Researcher: The target is the tRNA threonylcarbamoyladenosine biosynthesis protein TsaE from Flavobacteriales.

Target sequence: MYSYKAHTVDDLIKPAKKIVSLINDHSIFTFKGDMGSGKTTLIGVVCKLLETEPASSPTYAIINSYKSTKIGDVFHFDCYRLNNQNEAIESGLDEIIYSGSPCFIEWADKIQNLLPNKFVEVKIEPHNTYRTITITL

Starting nanobody, numbered sequentially: QVQLQESGGGLVQAGGSLRLSCAASGTTVSKYLMGWYRQAPGKQREWVAGILSSGSTMYADFVKGRFTISRDNAKNTVFLQMNSLKPEDTAVYYCNRDDLFKDPDYDPWGKGTQVTVSS

In silico complex, binder last:
């Protein structure tokens, strides 16, 4: 369990570096927090450290595909608008989740039954003047 | 053995400029994320700027427009050009090589270089 305090977006570089350091041992990273808590922003810093570029046009509405010069395919899932888990399976999320490629998943509660037993949970909790980022293996 | 040596700090008046250097041995600066960090007395070390292996740069919001990170691959050196310095920029400045796929907690910090900005 690792914990970080962030007052500004600039403070996200340290937890982002920790997430990147875990990619060799874990492929699934869930990002938990309320709307506007900084989940997408933190994923963006991670993707920048991995030097990602958008892949050619994705075929799935909730899946953003990227190519990293350092590790190959990287996926960002935004499950906010999923109605049910069948919709996720029809979109091919289960195939990508078990592909071994890194997956950064927002709103993972929507697909909880598709997640493997082993994944990294990244939790972002707001406070008055800062956020706490907690990484649980 | 990787060694990073920071230099170029000093005392400067507000509004002035300094150029920090980070000379590396035992590693190739162009293969890694190279970064500048700073720590003021009683504060946590904070990230300032970074340069990725591709040459792409990143900056903390508090220094955007005033500081420029660069590198000279032939000299195996990373630089931080600091312009329009403010008293709140007073800190010890550290460079760091980051092997992104290894635990950052194992990388040692060097001595750094002191920057003092007087009003």
């Amino acid at each position: 369990m690792y914990s970080y305090k962030a007052h500004t977006v600039d403070d996200l570089i340290k937890p982002a570096k920790k997430i990147v350091s875990l990619i060799n041992d874990h492929s699934i990273f869930t990002f938990k927090g309320d709307m506007g808590s900084g989940k997408t922003t933190l994923i963006g810093v991670v993707c920048k450290l991995l030097e990602t570029e958008p892949a050619s046009s994705p075929t799935y509405a909730i899946i953003n595909s990227y190519k990293s010069t350092k590790i190959g395919d990287v996926f960002h899932f935004d499950c906010y608008r999923l109605n049910n888990q069948n919709e996720a399976i029809e979109s091919g999320l289960d195939e990508i989740i078990y592909s071994g490629s890194p997956c950064f998943i927002e709103w993972a509660d929507k697909i909880q039954n598709l997640l493997p037993n082993k994944f990294v949970e990244v939790k972002i909790e707001p406070h008055n003047t800062y956020r706490t980022i907690t990484i649980t293996l | 053995q990787v060694q990073l040596q920071e230099s170029g700090g000093g005392l400067v008046q507000a509004g002035g400029s300094l150029r920090l250097s980070c000379a590396a041995s035992g590693t190739t600066v162009s293969k890694y994320l190279m970064g500048w960090y700073r720590q003021a007395p009683g504060k946590q070390r904070e990230w300032v700027a970074g340069i990725l292996s591709s040459g792409s740069t990143m900056y903390a919001d508090f220094v955007k427009g005033r500081f420029t990170i660069s590198r000279d691959n032939a000299k195996n050196t990373v630089f931080l050009q600091m312009n329009s310095l403010k008293p709140e920029d007073t800190a010890v400045y550290y460079c760091n090589r980051d092997d992104l796929f290894k635990d950052p907690d194992y990388d040692p910090w060097g001595k750094g270089t002191q920057v003092t900005v007087s009003s």

Modeller: All structures and binding outcomes here come from predictions of the complex and its interface, not from measurements.

Researcher: What happens with phenylalanine in place of Ser54, in the binder's CDR2?

Modeller: Computed binding goes down sharply. Ser54 hydrogen bonds to the target's loop residue Glu51 through both its backbone and its side chain, and with phenylalanine the prediction finds no reliable way to dock the binder. The ring has no hydroxyl to offer the carboxylate, and its bulk may also disturb the backbone bond.

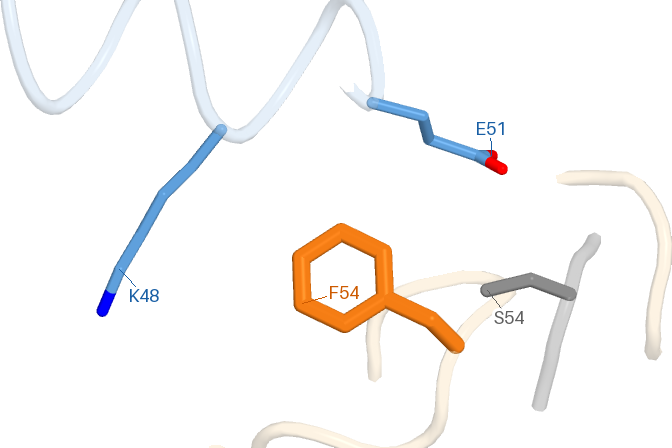
Phenylalanine (orange) in place of the binder's Ser54 (gray), with target residues Lys48 and Glu51 in blue. These views use one predicted model apiece and draw its polar contacts as dashes; the text goes by what most predictions agree on, which may be fewer bonds.

Researcher: And isoleucine in place of Leu100, in CDR3?

Modeller: That mutant scores below the starting design. Leu100 rests against the target's Leu49 and Lys70, while its backbone hydrogen bonds to the backbone of target Ser21. The mutant's placement is uncertain. Isoleucine is just as hydrophobic but branches closer to the main chain, so shape probably matters here.

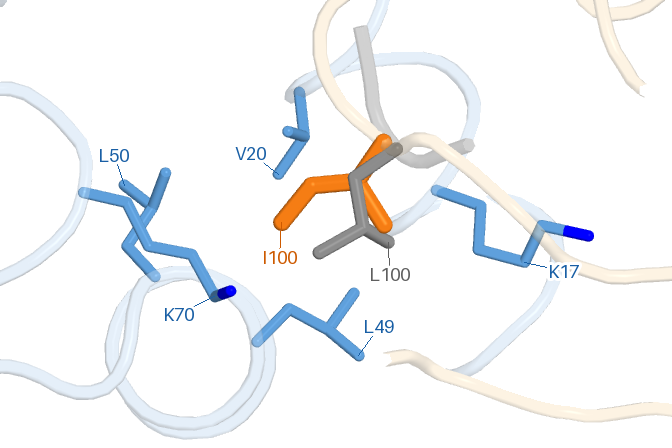
Isoleucine in place of Leu100, with target residues Lys17, Val20, Leu49, Leu50 and Lys70.

Researcher: How does asparagine in place of Leu52, in CDR2, fare?

Modeller: It comes out far behind in the prediction. Leu52 lies against the target's Glu51, and no dependable complex emerges with asparagine. A polar amide might seem a good neighbour for glutamate, but leucine may be supplying a nonpolar surface for the carbon stretch of that side chain.

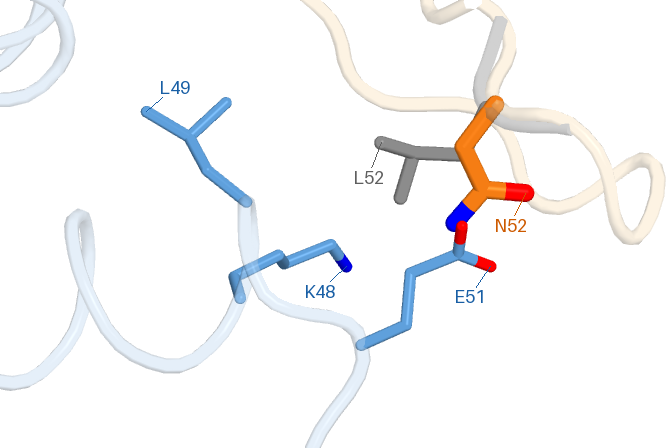
Asparagine in place of Leu52, overlaid on the earlier design's pose, with target residues Lys48, Leu49 and Glu51.

Researcher: What about threonine in place of Leu100?

Modeller: It underperforms the starting design by a wide margin in silico. Its docking is too uncertain to show what becomes of leucine's contacts with target Leu49 and Lys70. Threonine branches early, like isoleucine, and is also shorter and more polar, which suggests this position needs both leucine's reach and its hydrophobicity.

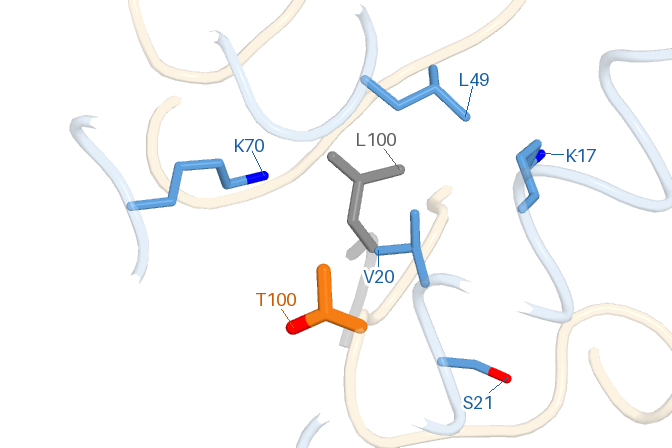
Threonine in place of Leu100, with target residues Lys17, Val20, Ser21, Leu49 and Lys70.

Researcher: And isoleucine in place of Leu52?

Modeller: This mutation is expected to reduce affinity greatly, so the starting design stays the best design so far. Where leucine met the target's Glu51, isoleucine leaves the binder without a trustworthy position. Taken with the asparagine result, this implies that neither similar size nor hydrophobicity is enough to stand in for leucine.

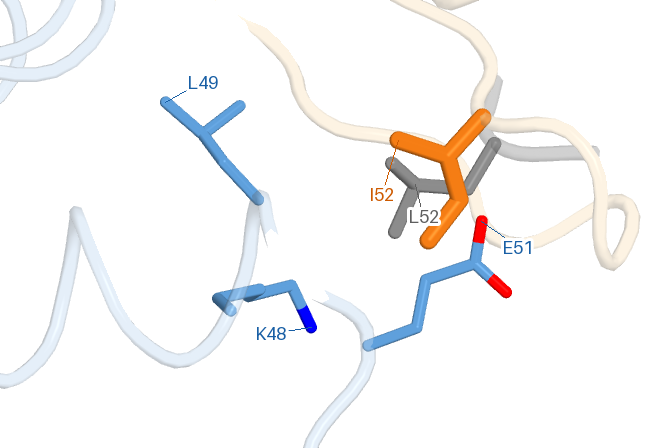
Isoleucine in place of Leu52, with target residues Lys48, Leu49 and Glu51.

Researcher: What does asparagine in place of Tyr59, in CDR2, do?

Modeller: It comes out ahead in the prediction and is carried forward. Tyrosine only grazes the target's Asp10, as does asparagine, so the local contacts don't explain the gain. Elsewhere, the binder's Leu100 picks up packing against target Val20, possibly through a small shift in how the binder sits.

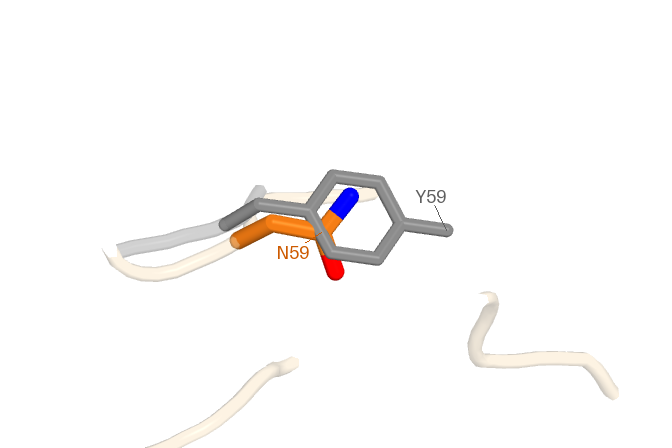
Asparagine in place of Tyr59, with no target residue near enough to draw.

Researcher: With Asn59 present, what about tryptophan in place of Leu33, in CDR1?

Modeller: The mutant scores far below the best design so far. Leu33 only just reaches Leu49 on a target helix, which might suggest room to fill, but tryptophan yields no convincing bound arrangement. Its double ring may be more than the space can take.

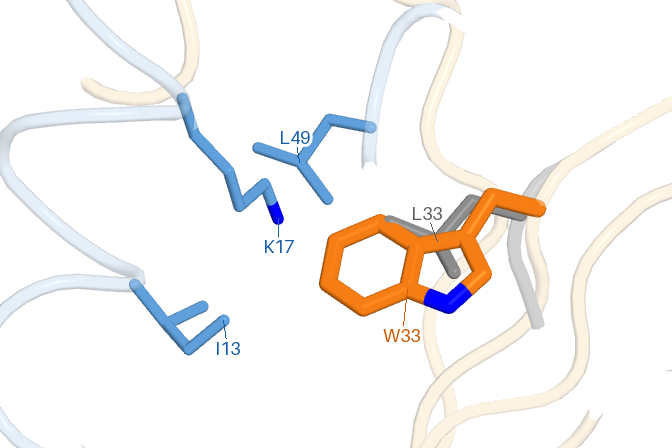
Tryptophan in place of Leu33, with target residues Ile13, Lys17 and Leu49.

Researcher: And tryptophan in place of Thr57, in CDR2?

Modeller: Computed binding goes down. Both side chains merely brush the target's Lys48, so the larger one adds little locally. The binder's Trp47 gains contact with target Asp10, but its Ser56 loses a hydrogen bond to target Lys48, and its Leu100 comes away from target Val20 and Lys70. Those indirect losses may outweigh the gain.

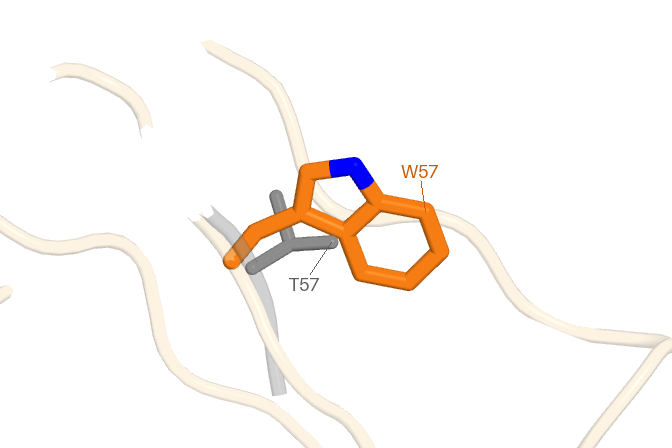
Tryptophan in place of Thr57, with no target residue close enough to show.

Researcher: How about phenylalanine in place of Leu33?

Modeller: This one outperforms the best design so far in silico, and Phe33 is kept alongside Asn59. Where leucine hardly reached the target's Leu49, the ring packs against both Leu49 and Ile13. The gain comes even though binder Ser56 loses its bond to target Lys48 and binder Leu100 loses contact with target Val20 and Lys70. A single ring plausibly fills a hydrophobic space that leucine underfills and tryptophan overfills.

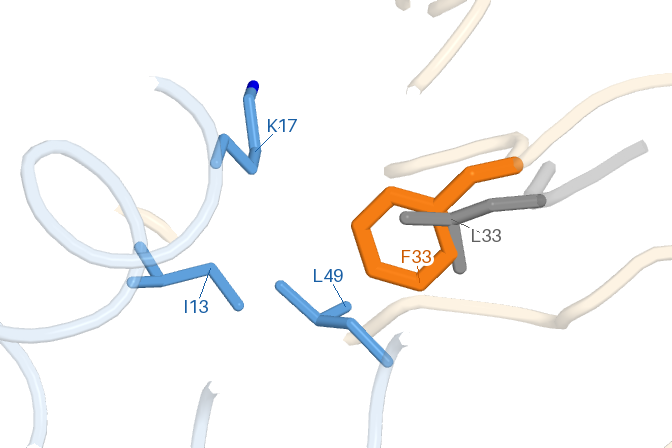
Phenylalanine in place of Leu33, with target residues Ile13, Lys17 and Leu49.

Researcher: What follows from threonine in place of Ser53, in CDR2?

Modeller: The mutant falls behind in the prediction. Either residue hydrogen bonds to Lys70 in a target loop, so the contacts offer no clear explanation. The extra methyl group may be awkward for the binder's loop, but that is conjecture.

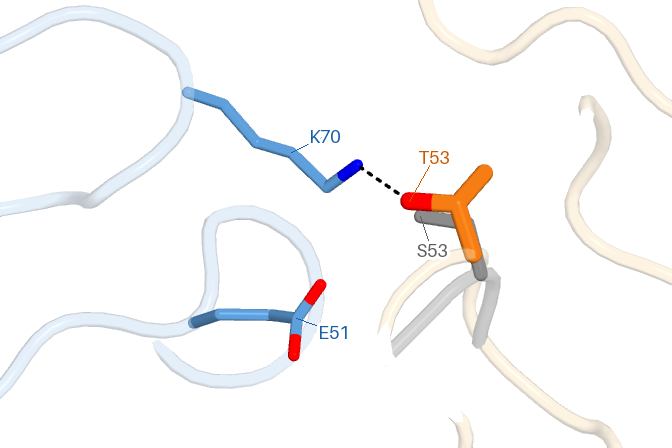
Threonine in place of Ser53, with target residues Glu51 and Lys70.

Researcher: And glutamate in place of Phe33?

Modeller: Computed binding drops steeply. Glutamate forms a salt bridge with the target's Lys70, but gives up the ring's packing against Ile13 and Leu49 and brings a negative charge close to Glu51. Elsewhere, binder Leu52 gains contact with target Lys48, and binder Ser53 a hydrogen bond to Glu51. Binder Met58 comes off Leu49, and binder Phe62 loses a backbone hydrogen bond to target Asp10. The new contacts apparently cannot repay the lost hydrophobic packing and the likely repulsion.

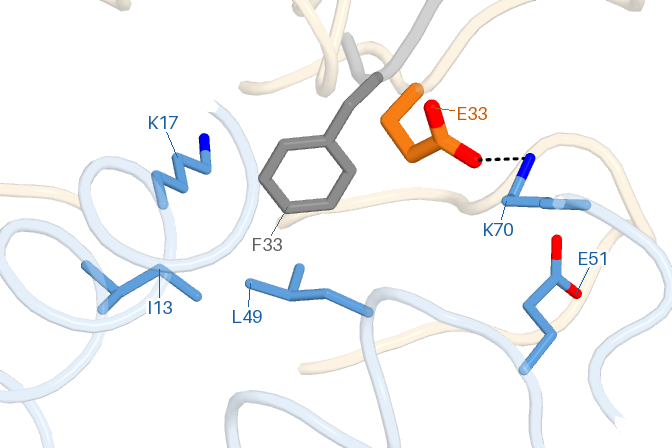
Glutamate in place of Phe33, with target residues Ile13, Lys17, Leu49, Glu51 and Lys70.

Researcher: What about asparagine in place of Asp98, in CDR3?

Modeller: A large reduction in affinity is expected. Asp98 lies against Lys17 on a target helix and forms a salt bridge with it. Asparagine keeps roughly the same shape without the charge, and the prediction no longer settles on a credible complex, so its contacts can't be read.

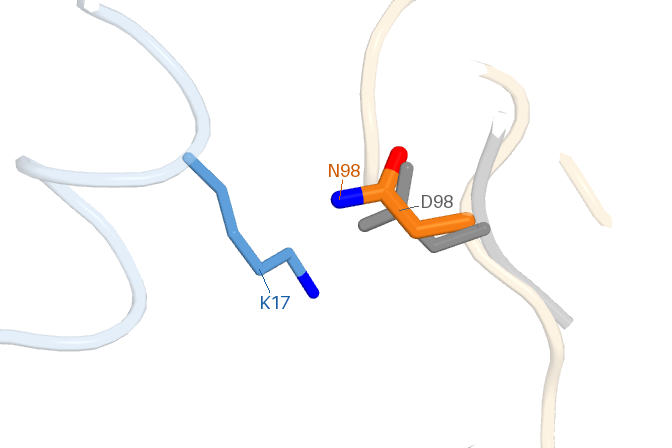
Asparagine in place of Asp98, overlaid on the earlier design's pose, with target residue Lys17.

Researcher: And serine in place of Asp98?

Modeller: Computed binding goes up, and Ser98 joins Phe33 and Asn59. A hydrogen bond to the target's Lys17 replaces aspartate's packing and salt bridge. Serine is neutral too, so loss of charge alone cannot account for the asparagine result. A small hydroxyl may fit beside the lysine in a way that the larger amide cannot.

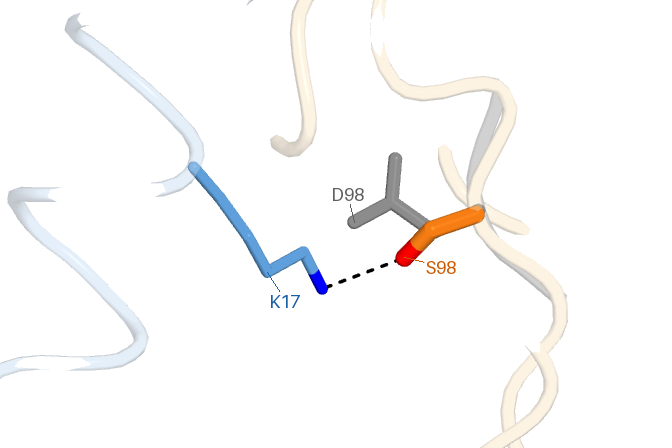
Serine in place of Asp98, with target residue Lys17.

Researcher: How does tyrosine in place of Asp107, also in CDR3, do?

Modeller: It scores far below the best design so far. Asp107 makes a salt bridge with the target's Lys17, and the tyrosine mutant cannot be placed with any certainty. With binder position 98 now neutral, this carboxylate may be an important charge partner for the lysine, although tyrosine's bulk could also be responsible.

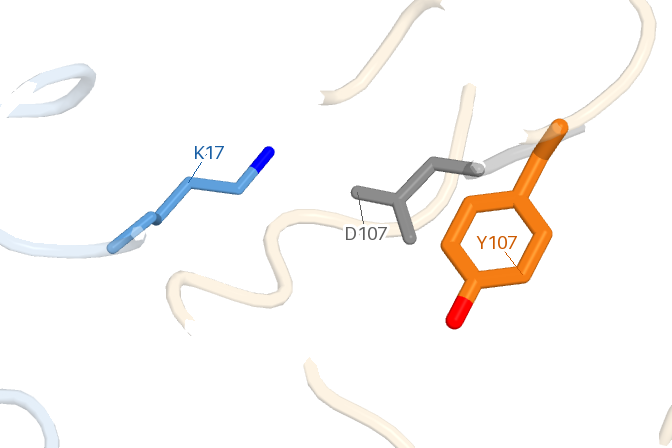
Tyrosine in place of Asp107, overlaid on the earlier design's pose, with target residue Lys17.

Researcher: What does isoleucine in place of Leu52 do in this background?

Modeller: It underperforms in silico. Leu52 now sits against the target's Leu49 and Glu51, whereas isoleucine keeps Glu51 but trades Leu49 for Lys48. Losing that hydrophobic partner may be the cost. The setback is smaller than in the starting design, but both backgrounds favor leucine.

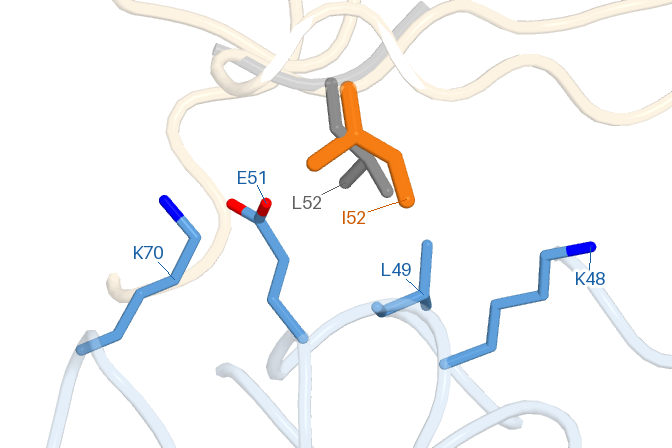
Isoleucine in place of Leu52, with target residues Lys48, Leu49, Glu51 and Lys70.

Researcher: Which design is best overall?

Modeller: The one with phenylalanine in place of Leu33, asparagine in place of Tyr59 and serine in place of Asp98. It comes out far ahead of the start in the prediction, with a confidently modelled interface.

Its sequence: QVQLQESGGGLVQAGGSLRLSCAASGTTVSKYFMGWYRQAPGKQREWVAGILSSGSTMNADFVKGRFTISRDNAKNTVFLQMNSLKPEDTAVYYCNRSDLFKDPDYDPWGKGTQVTVSS

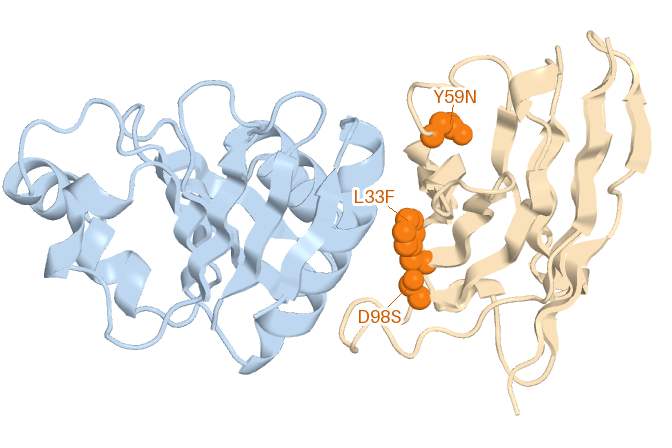
The whole final complex, with the target pale blue, the binder pale orange and the side chains that differ from the start as orange spheres.

Researcher: So what does this target want from a binder?

Modeller: The predictions favor closely fitted hydrophobic side chains around the target's Leu49: phenylalanine at binder position 33, which also reaches Ile13, and leucines at 52 and 100. The binder's Trp47, Met58 and Phe101 add packing in the model, with Phe101 against target Val20, Leu50, Lys70 and Ile71, though no mutant tests them.

They also favor polar partners for the target's Lys17, with serine at binder position 98 and aspartate at 107, supported by hydrogen bonds from Tyr37 and Asn96. Serines at binder positions 53 and 54 suit target Lys70 and Glu51 respectively, and asparagine is preferred to tyrosine at 59 for no clear local reason.

On the binder, the predictions argue against early-branching or polar replacements for leucines 52 and 100, tryptophan or glutamate at 33, threonine at 53, asparagine at 98, and bulky aromatic rings at 54, 57 or 107.